The target is a 2'-5' RNA ligase from Mucilaginibacter.

Target sequence: MIICLPSELVKEISRYKQASVNAIGHFEAMHTPAYITITHQVRCKPFLAQPAIARMEQRISSLPPAELYLNGFGYFSHGSAAKTIYAQIEPTQRNENWFKLLAMQMGIKLKDFTPNVTIVKNIPATTFNKLWPNFHNRKFKYPFTVNSLTILHKDTFTEHDEWRVYRELSFGNKLSAF

Starting minibinder sequence: GLSFDFDPDDPEDRKLARAFLYLYLMKGKNFKNADEAFKFIKKKAKKFKGVLTEEELRAVAEAYFESQKQ

Computed backbone of the complex, before any changes:
């Protein structure tokens, strides 16, 4: 399950991905359009049952849309040997509360939930040292609105299947009249 | 159970607080009337240290009770 980004933001992040390919060569997910990952399940459930989807849709429709803001870049480490570079979601009290509420509806523990926009995934630390100076203090500021969650599905038993949109769950305005 | 730090001076954060209580009502049983739903969330809302007014709490309870009727 992911949050899709506006197309202009996806294009802008794609420019950063391409510049990174030009600098260091191929890396994981270099051709994948940018998005925010909420949850990922592999080989557990190839689809959601309709009653479960309906209950999830009801909960999601009770959350308002969010206003998010990408501001600069960060990285995290995968042990001692690998790094990932991401566009940072500006932490505010409001969006921290929004993500907490979303995580509660999805059954995600907060300690396991650090939403971000991955740009360069899982590269060696030596390669990271070459690339990171191009990101470190670079200005990247992008406000956007989150109106839905997207459920992607891939049949892992076919090995050749692609990720495709299964369902979109819209955030709602049930409480806007208050 | 998560801990929230809602800002009472931010209208969008107040909206999130109302959304939380609405979702909290969804976990509850069916209510006979909006006043029963109001009492149910009033206890939970104490954790927000006055972020929401009683009028706002009643509005959330009324909105949920109406949605329960379909």
């Amino acid at each position: 399950m992911i949050i899709c980004l506006p197309s202009e933001l996806v294009k802008e992040i794609s420019r950063y991905k391409q510049a990174s390919v030009n600098a260091i060569g191929h890396f994981e997910a270099m051709h994948t359009p940018a998005y925010i990952t909420i949850t990922h399940q592999v080989r557990c459930k190839p689809f959601l049952a309709q009653p479960a989807i309906a209950r999830m849709e009801q909960r999601i429709s009770s959350l308002p849309p969010a206003e998010l803001y990408l501001n600069g870049f960060g990285y995290f480490s995968h042990g001692s040997a690998a790094k990932t570079i991401y566009a940072q979601i500006e932490p505010t009290q409001r969006n921290e509360n929004w993500f907490k509420l979303l995580a509660m509806q999805m059954g995600i523990k907060l300690k396991d939930f650090t939403p971000n926009v991955t740009i360069v995934k899982n590269i060696p630390a030596t390669t990271f040292n070459k690339l990171w100076p191009n990101f470190h203090n670079r200005k990247f500021k992008y406000p956007f609105t989150v109106n839905s969650l997207t459920i992607l599905h891939k049949d892992t038993f076919t090995e050749h299947d692609e990720w495709r949109v299964y369902r979109e769950l819209s955030f709602g305005n049930k409480l806007s009249a208050f | 159970g998560l801990s929230f730090d809602f800002d009472p001076d931010d209208p969008e954060d107040r909206k999130l607080a109302r959304a939380f209580l609405y979702l909290y009502l969804m976990k509850g049983k069916n209510f006979k009337n909006a006043d029963e739903a109001f009492k149910f969330i009033k206890k939970k809302a104490k954790k927000f240290k006055g972020v929401l007014t009683e009028e706002e709490l009643r509005a959330v309870a009324e909105a949920y009770f109406e949605s329960q009727k379909q």

All structures here are predicted, and every change in binding is a model's estimate rather than a measurement.

## Variant 1: L2P, E12Y, K15Q

Together, L2P, E12Y and K15Q increase predicted affinity, and this variant becomes the parent. In the binder's first helix, E12 touched only target R94. Y12 keeps that contact, packs against P64 and hydrogen bonds to the P65 backbone, a combination suited to a ring with a hydroxyl tip. Q15 stays on target P64 and adds S176, while P2, in the opening loop, keeps M104 and L110 but loses K100. Credit cannot be divided among the three.

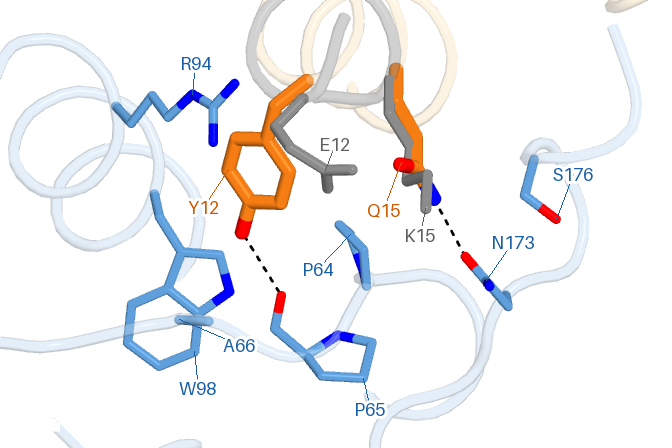
K15Q and E12Y near target P64, P65, R94 and S176, with old side chains gray, new ones orange and target residues blue. In every panel, a dashed line is a polar contact in that particular model; the description keeps to bonds found in a majority of the models.

## Variant 2: L16I, R18N

L16I with R18N, both in helix 1, is disfavored by the calculation, so the parent stays. I16 retains target P64, N97 and W98 but no longer reaches L101. N18 hydrogen bonds to the target backbone at L175 and A177, yet gives up arginine's packing against L175. Either loss of nonpolar contact could be responsible.

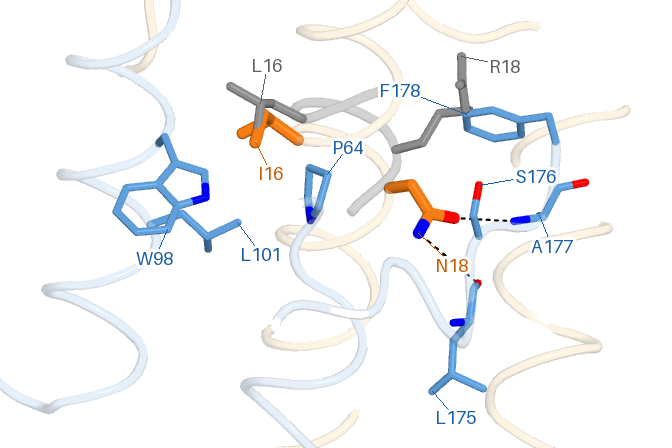
L16I and R18N with target P64, W98, L101, L175 and F178.

## Variant 3: F4L, Q15L

With F4L and Q15L, predicted affinity decreases, and neither is kept. The F4 ring lay across target N97, K100, L101 and M104, whereas the smaller leucine reaches only K100. L15 keeps glutamine's partners and adds target L175, which makes the lost ring the likelier cause.

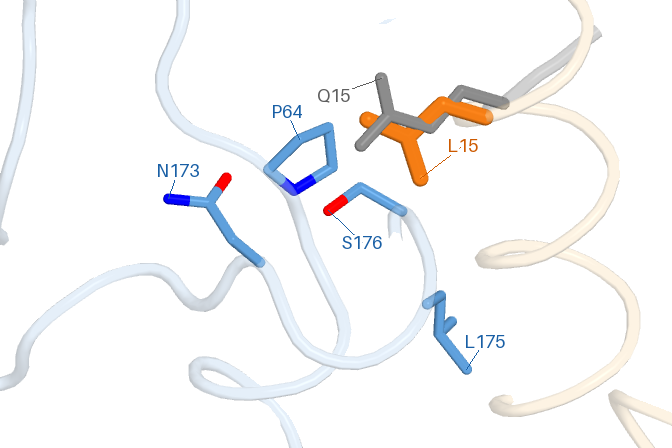
Q15L with target P64, N173, L175 and S176.

## Variant 4: Y12D, F20Y

The calculation disfavors Y12D plus F20Y, and both are dropped. D12 forms a salt bridge with target R94 but abandons P64 and P65, and binder D10 loses its own bridge to R94. One ion pair thus merely replaces another. Y20 contacts target L101 and M104 as phenylalanine did, though its hydroxyl may be unwelcome beside these nonpolar residues.

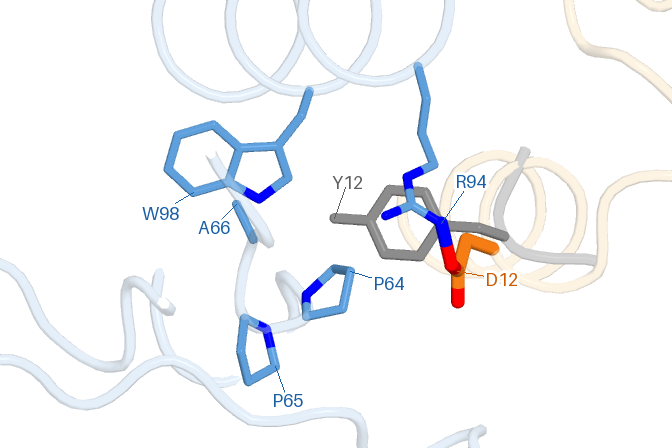
Y12D with target P64, P65 and R94.

## Variant 5: D5E, F6H, L23N

Predicted affinity decreases sharply with D5E, F6H and L23N, leaving the parent in place. In the opening loop, E5 loses the backbone hydrogen bond to target Q93, H6 loses phenylalanine's contact with N97, and S3 and F4 let go of K100. In helix 1, L23 rested on target R59, S62 and Q105; polar N23 instead meets hydrophobic L101 and M104. Disruption in both regions may contribute.

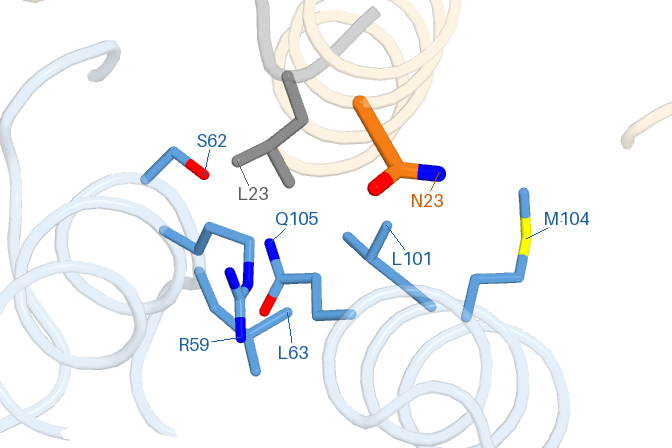
L23N with target R59, S62, L101, M104 and Q105.

## Variant 6: R18K

R18K leaves predicted affinity essentially unchanged, and the parent keeps arginine. Lysine packs against the same target residues, L175 and F178, while the backbone hydrogen bond moves from L175 to F178. Either long side chain with a positive tip apparently serves here.

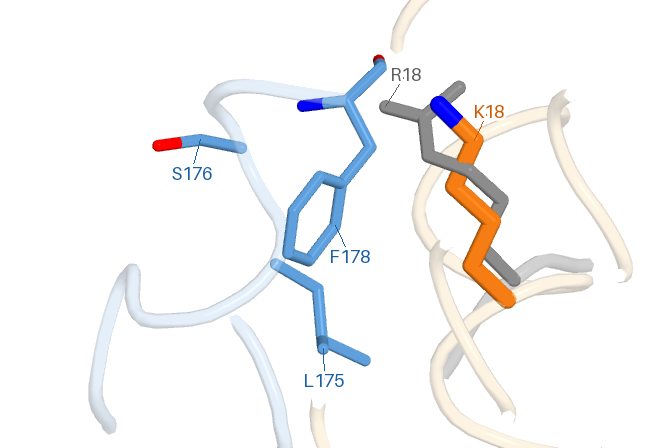
R18K with target L175, S176 and F178.

## Variant 7: A63I

A63I is favored by the calculation and joins the parent. In helix 3, alanine only grazed target L175. Isoleucine packs against both L175 and F178, and binder Q15 also gains contact with L175. This single mutation likely helps by filling space beside the target's hydrophobic tail.

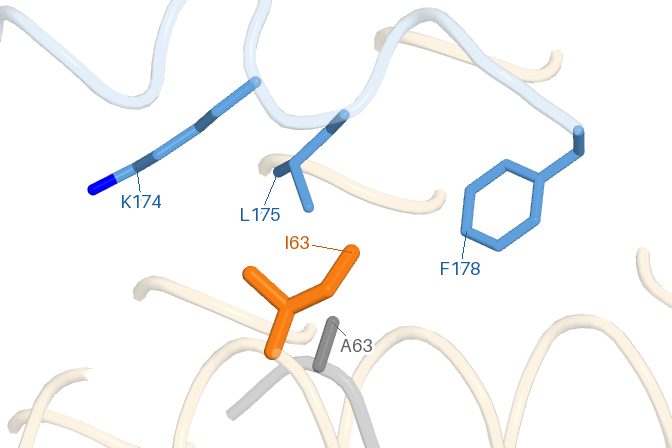
A63I with target K174, L175 and F178.

## Variant 8: Q15W

Q15W decreases predicted affinity and is discarded. Tryptophan keeps target P64, L175 and S176 and adds P65 and N173, but farther along the helix, binder M26 loses its packing on Q58 and R59. The bulky ring may shift the helix, gaining locally at the other end's expense.

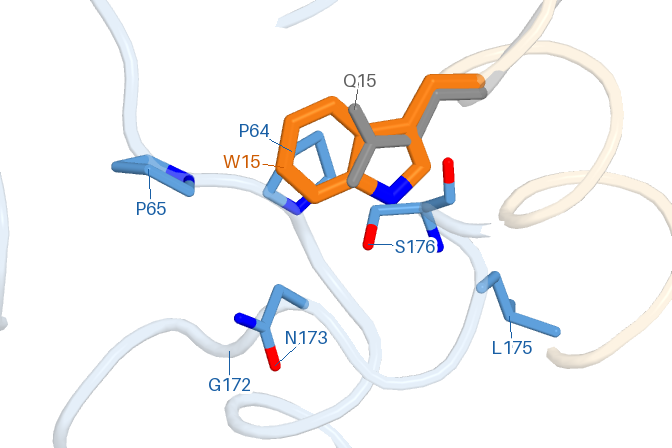
Q15W with target P64, P65, N173, L175 and S176.

## Variant 9: F4V, R18P

F4V with R18P is strongly disfavored, so the parent stands. The model cannot place this binder reliably, leaving no new contacts to interpret. In the parent, F4 covers target N97, K100 and L101, and R18 holds L175 and F178. Valine is much smaller than phenylalanine, and proline tends to break helices, so either could be damaging.

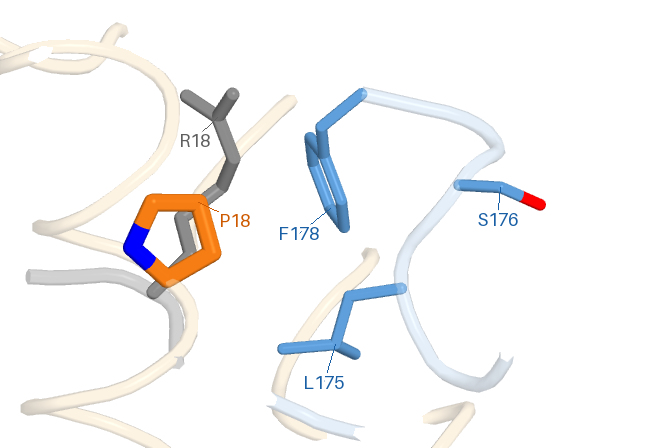
R18P with target L175, S176 and F178.

## Variant 10: D5N, S67E

Predicted affinity increases with D5N and S67E, and both are carried forward. N5 preserves the backbone hydrogen bonds to target Q93 and N97 while removing a negative charge. In helix 3, S67 had no lasting contact, but the longer, acidic E67 packs against target K174 and forms a salt bridge with it. That bridge is a plausible explanation, although neither mutation is tested alone.

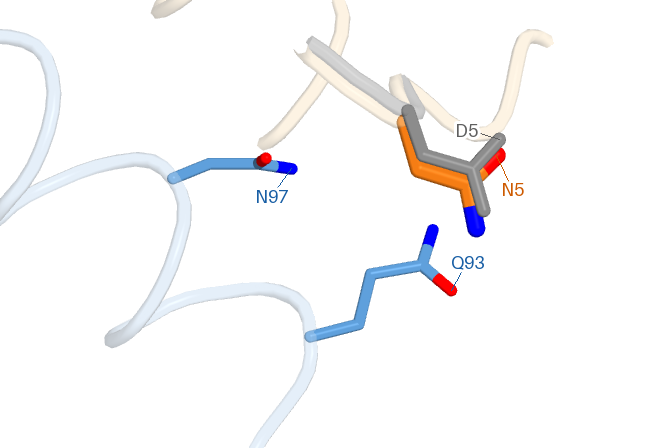
D5N with target Q93 and N97.

## Variant 11: A59Q

A59Q makes no appreciable difference to the calculation and is not adopted. Glutamine, in helix 3, touches target F178 just as alanine did. Binder E56 also comes to touch F178, with no evident benefit.

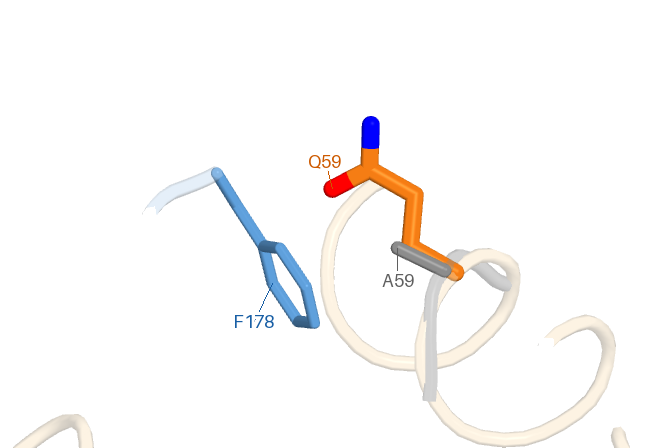
A59Q with target F178.

## Variant 12: M26Q, A59Q

Pairing M26Q with A59Q decreases predicted affinity, and the parent is retained. M26, late in helix 1, packed against target Q58 and R59 and made a backbone hydrogen bond to R55. Q26 keeps only R59, and binder Y22 loses its packing on Q58. Binder Q59 still touches target F178. Since A59Q alone is neutral, the loss points to M26Q; methionine's flexible nonpolar chain probably fits better here.

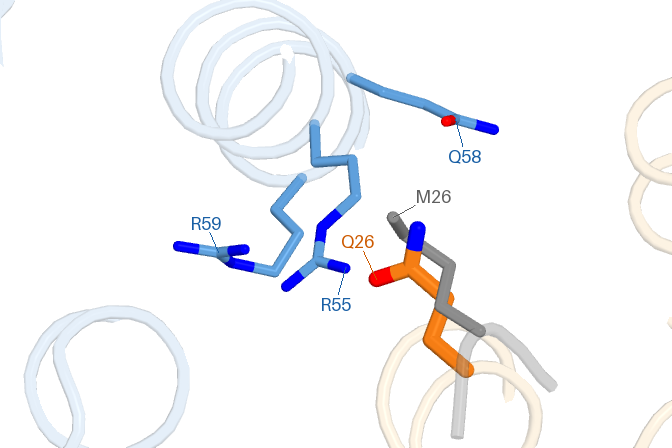
M26Q with target R55, Q58 and R59.

## Variant 13: K27D, N30T

Predicted affinity holds about steady with K27D and N30T, and neither is kept. Where K27 had no stable partner, D27 forms a salt bridge with target R59. Position 30, in the following loop, stays out of contact. The bridge brings no clear gain, perhaps because water competes for charges at the interface's edge.

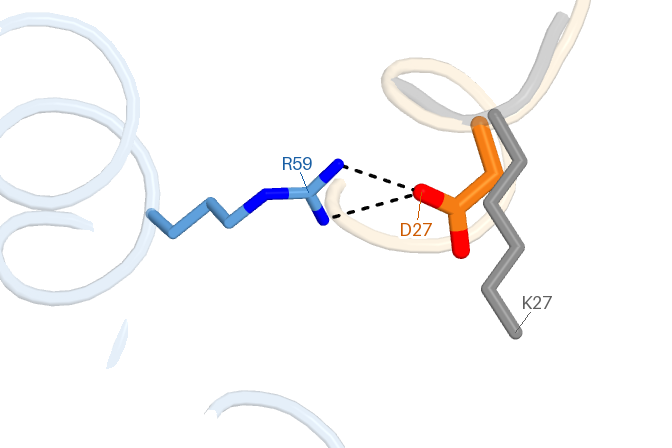
K27D with target R59.

## Variant 14: D35E, A59Q

The calculation is indifferent to D35E with A59Q, so the parent is unchanged. Position 35, in helix 2, makes no steady target contact with either acid. Binder Q59 and E56 again touch target F178, as with A59Q alone.

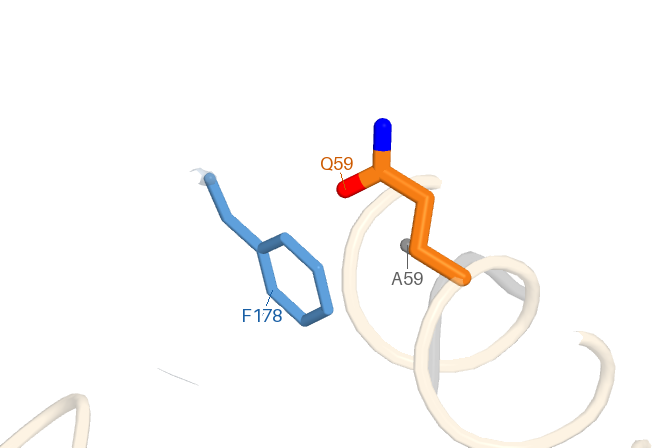
A59Q with target F178.

## Variant 15: F65I

F65I has little effect on predicted affinity and is not adopted. Neither side chain at this helix 3 position engages the target consistently. Nearby, binder E56 gains contact with target F178 while V60 loses it.

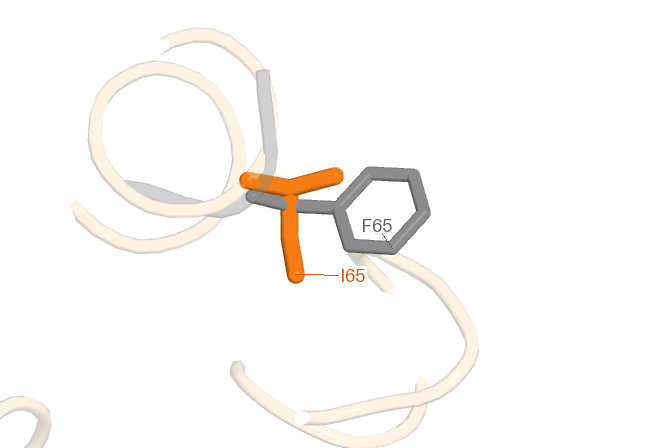
F65I, with no target residue close enough to be drawn.

## The resulting design

The best design is variant 10, which carries L2P, D5N, E12Y, K15Q, A63I and S67E. Its interface is confidently modelled, and its predicted affinity is far above that of the start.

Final sequence: GPSFNFDPDDPYDRQLARAFLYLYLMKGKNFKNADEAFKFIKKKAKKFKGVLTEEELRAVAEIYFEEQKQ

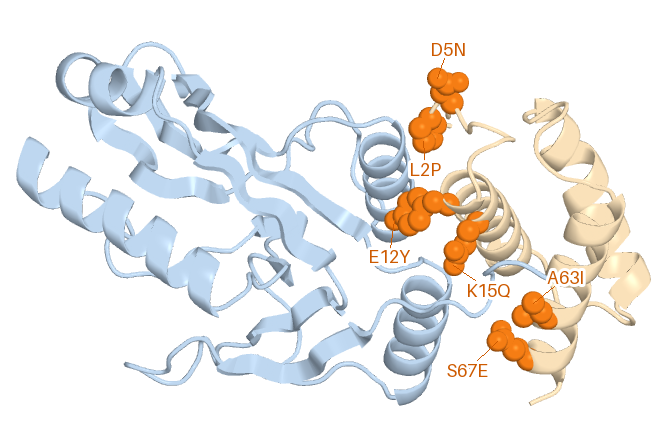
The whole final complex, with the target pale blue, the binder pale orange and side chains that differ from the start as orange spheres.

## What this target wants

The predictions favor nonpolar packing across the target surface around N97, W98, L101 and M104, supplied by binder F4, F6, L16 and F20, with backbone hydrogen bonds from positions 3 and 5 securing the loop. Along helix 1, they favor tyrosine at 12 against target P64 and P65, a moderate-sized residue such as glutamine at 15, and leucine at 23 and methionine at 26 against R59. At the target's tail, they favor arginine or lysine at 18 and isoleucine at 63 against L175 and F178, with glutamate at 67 facing K174. Several of these preferences rest on combined mutations, and position 63 gives the clearest evidence for a gain.

The calculations argue against tryptophan at 15 and, less directly, against shrinking F4, placing proline in helix 1, or making positions 23 and 26 polar. The mutations tried at 27, 30, 35, 59 and 65 change little, and an added salt bridge or contact does not by itself raise predicted affinity.